Fitting a minibinder to a Lokiarchaeota protein

A lone tryptophan sits among the methionines, isoleucines and phenylalanines of a helical surface on our target, the Metanogen output domain-containing protein from Candidatus Lokiarchaeota archaeon. A 66-residue minibinder lays two helices across this surface. All the structures and outcomes here are a model's predictions, and none comes from an experiment.

Target sequence: MTEEILEHSEHTRKALITKNMGFNQMRNGIYWLQRIMKRFDIADEDIHTRMKEMGSNIGATFAMNYTPNSEDLSELIKELYKTTLNSKISVNQIDNRFYVEDRKCALCKYKYDDVDVPGCNITVAMIHEMLARFGYEIISSEVNESRALGNKSCIHEFQVNSNFNSEEVSHG

Starting binder: MLDKEEKELIKQYRKLVGAMEKFIESIEKAKSKEEKLEALTTFIKELQKILSEMLIEIIKYRRKKK

Modelled complex:
Amino acid sequence: MTEEILEHSEHTRKALITKNMGFNQMRNGIYWLQRIMKRFDIADEDIHTRMKEMGSNIGATFAMNYTPNSEDLSELIKELYKTTLNSKISVNQIDNRFYVEDRKCALCKYKYDDVDVPGCNITVAMIHEMLARFGYEIISSEVNESRALGNKSCIHEFQVNSNFNSEEVSHG
Amino acid sequence: MLDKEEKELIKQYRKLVGAMEKFIESIEKAKSKEEKLEALTTFIKELQKILSEMLIEIIKYRRKKK
């Protein structure tokens, strides 16, 4: 193998290491935190609330330093998942509900028998907070399915007030 | 050899380990449910800050590649 091929391999390897270190650390930290909370008898409801608080705080921090490019909400959701988690997702809109499917979410890659609250709650709360800060009124946001619970993919749902618009004069 | 982004991520990892050590010490010393909850709350807030900083660094890396 030539030195040029080895240099190419190291360039690609460096990019993969940097990506894996960040997302692997986040995923591992989230799982570890939940296991500790369960071992100290923190109820799943409280764990769920704390995961959403984490997501909201992360989303608020990111939104302060981010200008969205997409004007279409489905495209904006794709943009936000890609820029935060490097997730390439599909979005299906039915009326005022937006369903996200993520088949390769880094935060929810594995199911563990001792982890009952999916890390997707952090993701959904983060995206919810960012969308809210960008001018959308999000009625609800939910984790419908998660790879961390044994499902094939992660399914997230956002319900948006029909009264929104970043392009149109707000109806209030 | 570590570059700037790798050095920053390792710095965040060291903060995580430090927060874990403080949490363990607080839990070992806690004598009541209230003291355990306070230790956990403190740890969660520290973890939220560390994870947010790590996410920001990951985003910075990806923006440089776009």
């Amino acid at each position: 193998m030539t030195e040029e091929i080895l240099e190419h391999s190291e360039h690609t390897r460096k990019a993969l290491i940097t990506k894996n270190m960040g997302f692997n650390q986040m995923r591992n930290g989230i799982y570890w935190l939940q296991r500790i909370m369960k071992r100290f008898d923190i109820a799943d409801e409280d764990i769920h609330t704390r995961m959403k608080e984490m997501g909201s705080n992360i989303g608020a921090t990111f939104a302060m330093n981010y200008t969205p490019n997409s004007e279409d909400l489905s495209e904006l959701i794709k943009e936000l998942y890609k820029t935060t988690l490097n997730s390439k997702i599909s979005v299906n809109q039915i009326d005022n509900r937006f369903y996200v499917e993520d088949r390769k979410c880094a935060l929810c890659k594995y199911k563990y028998d001792d982890v009952d609250v999916p890390g997707c709650n952090i993701t959904v709360a983060m995206i919810h907070e960012m969308l809210a800060r960008f001018g959308y009124e999000i009625i609800s946001s939910e984790v419908n399915e998660s790879r961390a619970l044994g499902n094939k993919s992660c399914i997230h749902e956002f319900q948006v007030n029909s009264n929104f618009n970043s392009e149109e004069v707000s109806h209030g | 050899m570590l570059d700037k982004e790798e050095k920053e991520l390792i710095k965040q990892y060291r903060k995580l380990v430090g927060a874990m050590e403080k949490f363990i010490e607080s839990i070992e010393k806690a004598k009541s449910k209230e003291e355990k909850l306070e230790a956990l709350t403190t740890f969660i807030k520290e973890l939220q800050k560390i994870l947010s900083e790590m996410l920001i660094e990951i985003i910075k890396y990806r923006r440089k590649k776009k």

Each design is made from, and compared with, the best so far, called the incumbent. Changes are always to the binder.

Q: What does E6I/L55P/I59L do to the starting binder?

A: It ranks worse, and the model cannot place it reliably. Before the changes, binder Leu55 rests on target Met26 and Ile58, and binder Ile59 on target Phe62 and Thr84. A helix-breaking proline is the likeliest cause, though it is not tested alone.

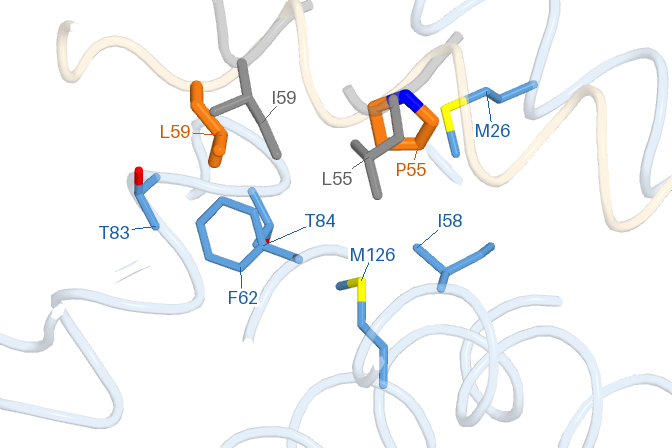
I59L and L55P laid onto the earlier pose, with old side chains gray, new ones orange, and target residues including Met26, Ile58 and Phe62 blue. Dashes in these pictures mark polar contacts in a single prediction; the text counts only contacts that most of the models share.

Q: How does Y13E fare?

A: It ranks about level, so the incumbent stays. The pose shifts, but glutamate lies against target Gln25 as tyrosine does, suggesting that this contact needs no ring.

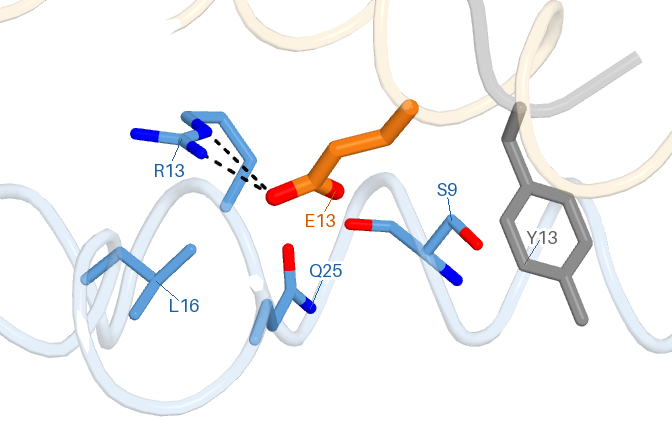
Y13E with target Arg13, Leu16 and Gln25.

Q: What about M20L/Q48R/L55P?

A: Predicted affinity decreases. In the incumbent, binder Met20 meets target Trp32 and binder Gln48 meets target Met54, but the new design has no dependable pose to compare. Proline in the second helix is again the suspect.

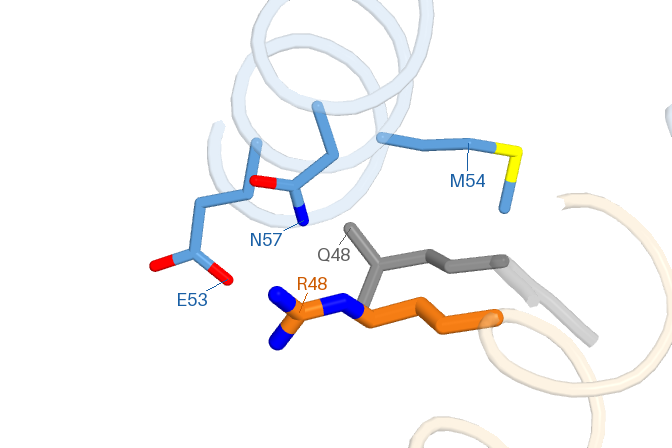
Q48R with target Glu53, Met54 and Asn57.

Q: What happens with I44Q?

A: It ranks better and becomes the incumbent. Glutamine keeps isoleucine's contacts with target Leu33 and Arg50, reaches target Met54, and hydrogen-bonds to the arginine as the pose shifts. A carbon stem with a polar tip seems to suit this border between oily and charged surface.

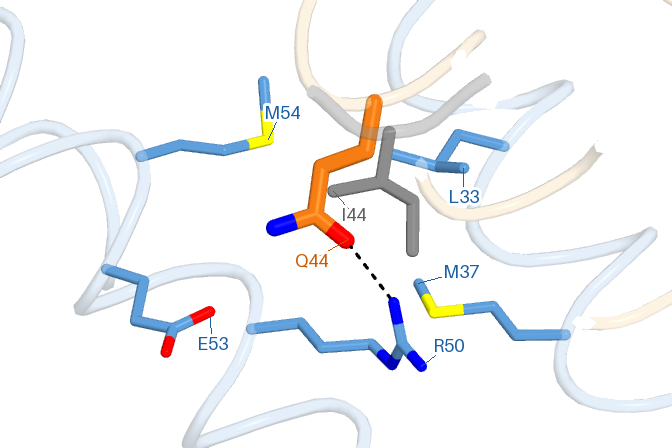
I44Q with target Leu33, Arg50 and Met54.

Q: Does I56V make a difference?

A: Predicted affinity hardly moves, and the change is not kept. Valine is one carbon smaller but still touches target Asn65.

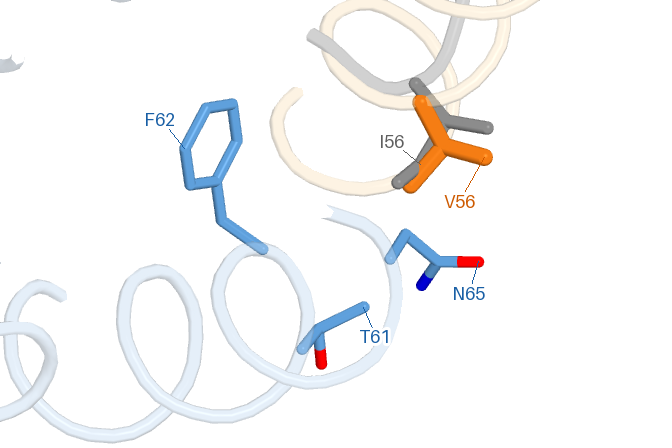
I56V with target Thr61, Phe62 and Asn65.

Q: How does L9V/K36S/T41S compare?

A: It is predicted to be tolerated, without displacing the incumbent. Binder Val9 picks up target Ile17 and Met21, and binder Ser36 stays against target Phe40. Serine at 41 loses threonine's hydrogen bond to target Arg50, so small gains and losses may cancel.

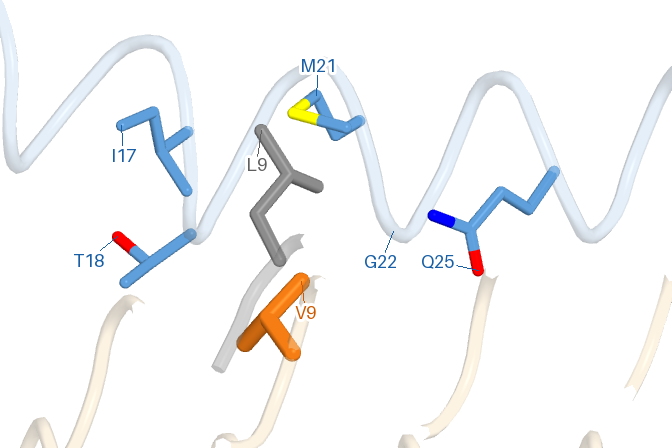
L9V with target Ile17, Met21 and Gly22.

Q: What comes of F43D/Q48R/I59E?

A: The design ranks far worse, with no trustworthy pose. Charges replace binder Phe43, which covers target Leu33, and binder Ile59, which lies on target Phe62 and Tyr66. Binder Gln48, a hydrogen-bond partner of target Asn57, goes too. Taking acidic groups out of water onto oily surface is probably costly, but the three effects cannot be separated.

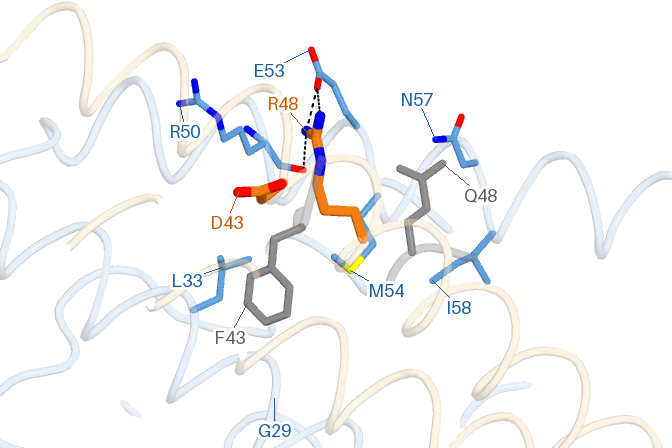
Q48R and F43D with target Leu33, Met54 and Asn57.

Q: Where does L9A/L55D land?

A: It scores below the incumbent. Binder Ala9 finds target Leu16. Binder Leu55 nestles among target Phe23, Phe62 and Thr84, whereas aspartate retains only Phe62. A charge in this largely nonpolar patch is the more plausible cause.

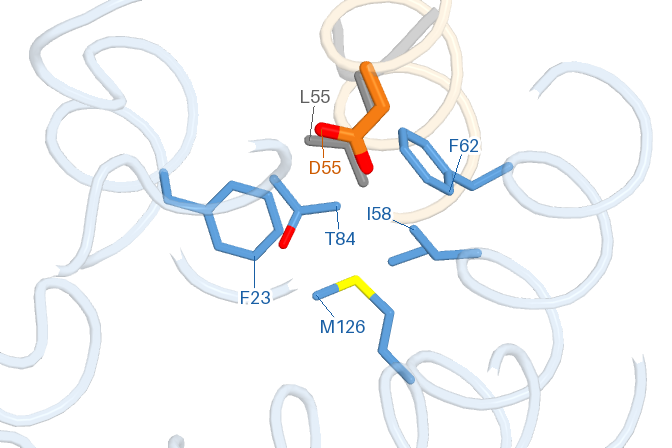
L55D with target Phe23, Phe62 and Thr84.

Q: And L9F/A30S/F43Y?

A: The ranking is essentially unchanged, and nothing is kept. Binder Phe9 reaches target Met21, while position 30 remains off the interface. Binder Tyr43 covers target Leu33 as phenylalanine does, so either ring appears to serve.

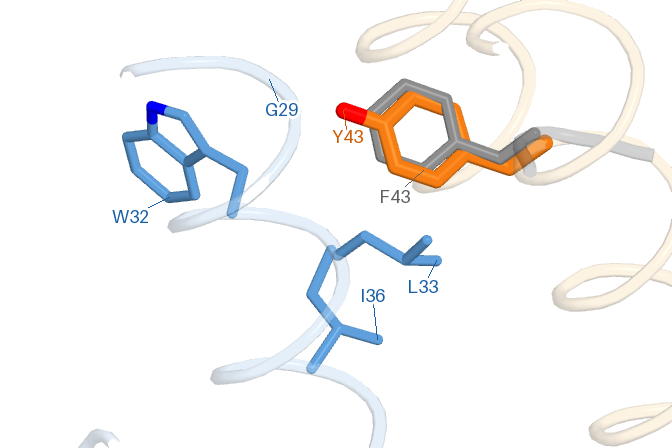
F43Y with target Trp32, Leu33 and Ile36.

Q: What does M20G/K36W/I58W do?

A: It scores alongside the incumbent, which stays. Glycine gives up the contact with target Trp32. Meanwhile binder Trp36 spans target Ile36 and Phe40, and binder Trp58 hydrogen-bonds to the backbone of target Thr83, perhaps making up the loss.

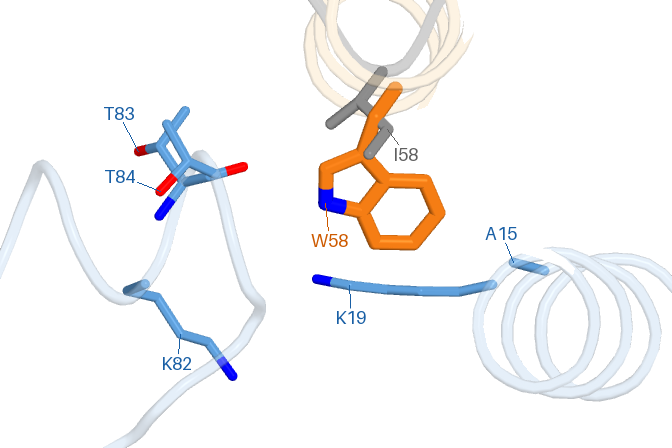
I58W with target Lys82, Thr83 and Thr84.

Q: How does T41F/L51F fare?

A: Predicted affinity increases, and both changes are carried forward. Binder Phe41 trades a hydrogen bond to target Arg50 for packing against target Met37, Ile42 and Arg50. Binder Phe51 keeps leucine's partners, target Met26 and Ile58, and extends to target Ile30 and Leu107. Fuller hydrophobic packing probably helps, though either ring could be responsible.

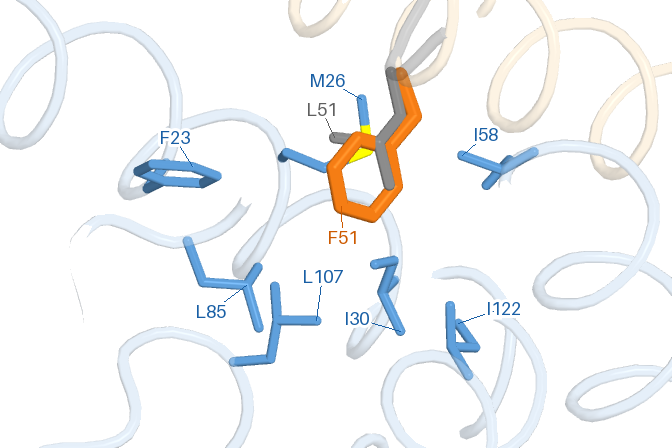
L51F with target Met26, Ile30, Ile58 and Leu107.

Q: What follows from Q44I/M54I?

A: The design is far less likely to bind, by the model. Restoring isoleucine at 44 removes the hydrogen bond to target Arg50 and the contact with target Met54. At binder position 54, isoleucine keeps target Gly22 but loses target Phe23 and Met26. The pose shifts, and both changes may contribute.

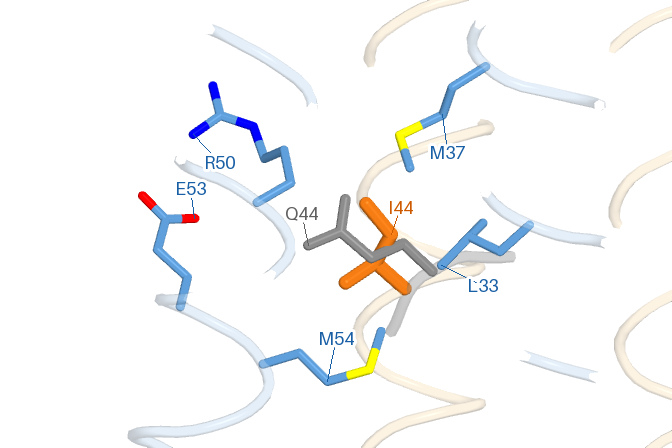
Q44I with target Leu33, Arg50 and Met54.

Q: What about Y13Q/M20Y/I59R?

A: The set is predicted to be advantageous, giving a new incumbent. Binder Gln13 hydrogen-bonds to the backbone of target Met21, and binder Tyr20 takes over methionine's contact with target Trp32. Binder Arg59 preserves packing against target Phe62 and Tyr66 while hydrogen-bonding to target Thr83. Adding polar bonds to existing packing may explain the gain, but no single change is isolated.

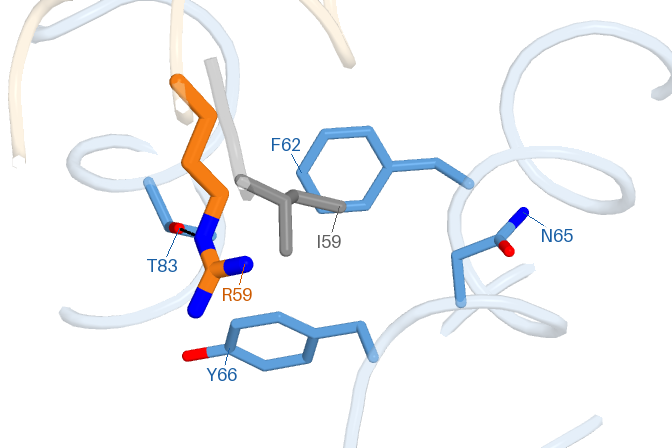
I59R with target Phe62, Tyr66 and Thr83, the old binder laid onto the new pose.

Q: Does F41M matter?

A: It ranks about the same, and phenylalanine stays. Methionine keeps target Arg50 and lets go of target Ile42, so a ring seems optional here.

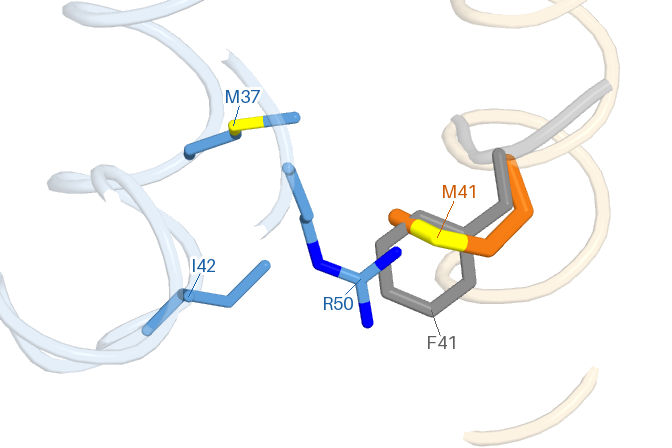
F41M with target Met37, Ile42 and Arg50.

Q: How does I27V/M54I compare?

A: It ranks worse. The shorter binder Val27 only grazes target Phe40. Binder Ile54 retains target Gly22 and Met26, but elsewhere the hydrogen bond from binder Arg59 to target Thr83 disappears. M54I now appears in two setbacks, though never alone.

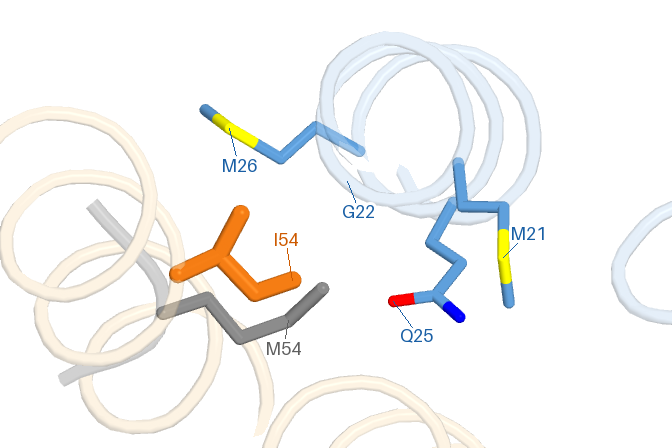
M54I with target Gly22, Gln25 and Met26.

Q: What happens with L40F?

A: Predicted affinity decreases sharply. Leucine fits against target Ile36, Met37 and Phe40, whereas phenylalanine meets target Met37 and Ile42. Neighbors suffer too: binder Leu37 loses target Phe40, and binder Gln44 loses target Leu33. The ring is probably too bulky for this spot.

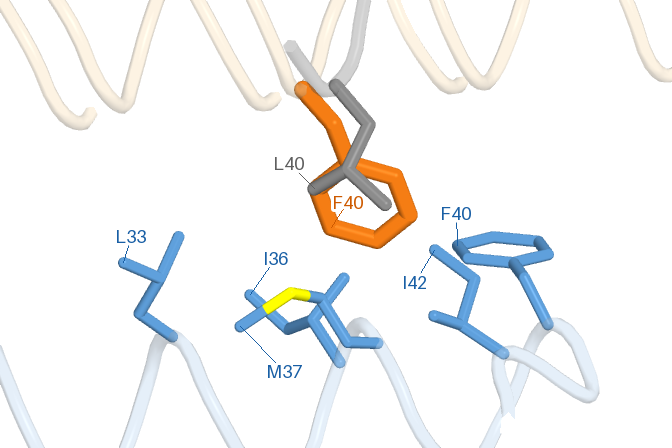
L40F with target Ile36, Met37, Phe40 and Ile42.

Q: Where does L9F/G18A land?

A: It scores below the incumbent. Binder position 9 still touches target Met21, and position 18 has no lasting contact either way. Farther off, binder Leu55 loses target Phe23, and binder Arg62 swaps a hydrogen bond with target Asn86 for one to the backbone of target Thr83. The local contacts do not explain the drop.

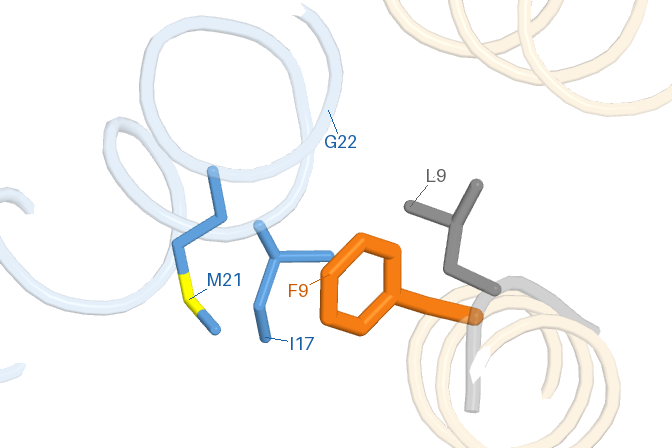
L9F with target Ile17, Met21 and Gly22.

Q: What does E6N do?

A: It makes binding less likely, by the model. Glutamate forms a salt bridge with target Arg13 and leans on target Ile17. The shorter, neutral asparagine holds neither, suggesting that charge, reach or both matter here.

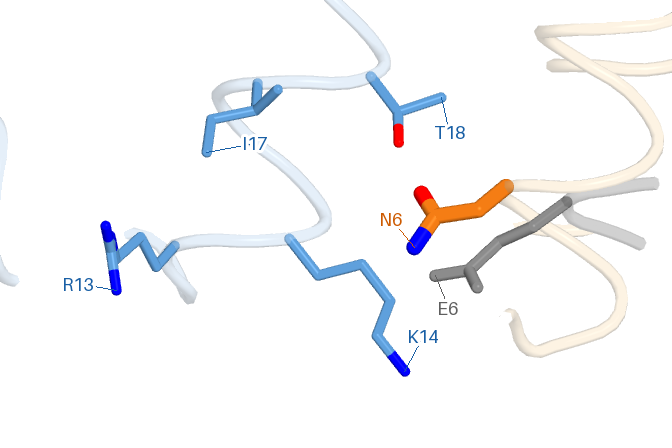
E6N with target Arg13, Lys14 and Ile17.

The best design overall carries Y13Q/M20Y/T41F/I44Q/L51F/I59R. It ranks far better than the start, and its interface is predicted with confidence.

Final binder: MLDKEEKELIKQQRKLVGAYEKFIESIEKAKSKEEKLEALFTFQKELQKIFSEMLIEIRKYRRKKK

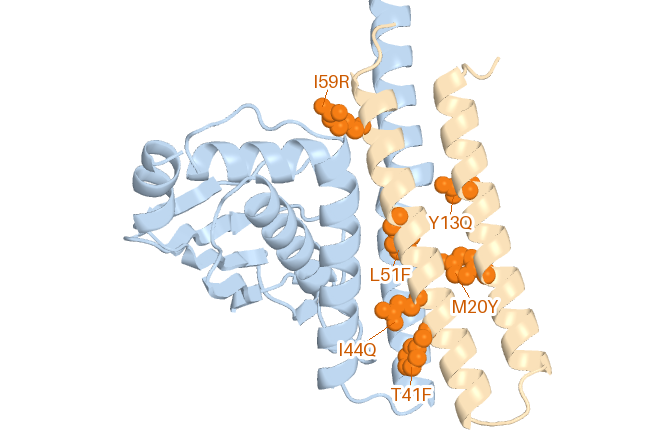
The whole final complex, target pale blue and binder pale orange, with side chains that differ from the start as orange spheres.

The predictions favor a closely fitted hydrophobic core along the binder's second helix. That means leucine at 40 against target Ile36, Met37 and Phe40, an aromatic ring at 43 over target Leu33, and leucine at 55 between target Phe23 and Phe62. Phenylalanine at 51 and methionine at 54 meet target Met26. Of these, only position 40 is tested alone.

Around that core, they favor long polar side chains that both pack and bond. The clearest cases are binder Gln44 with target Arg50 and binder Glu6 with target Arg13. Binder Gln13, Gln48 and Arg59 follow the same pattern with the target's Met21 backbone, Asn57 and Thr83, respectively. Binder positions 36, 41 and 56 appear more forgiving.

The predictions argue against proline within the second helix, acidic residues on the nonpolar contacts at 43, 55 and 59, a bulky ring at 40 and, more tentatively, arginine at 48 or isoleucine at 54.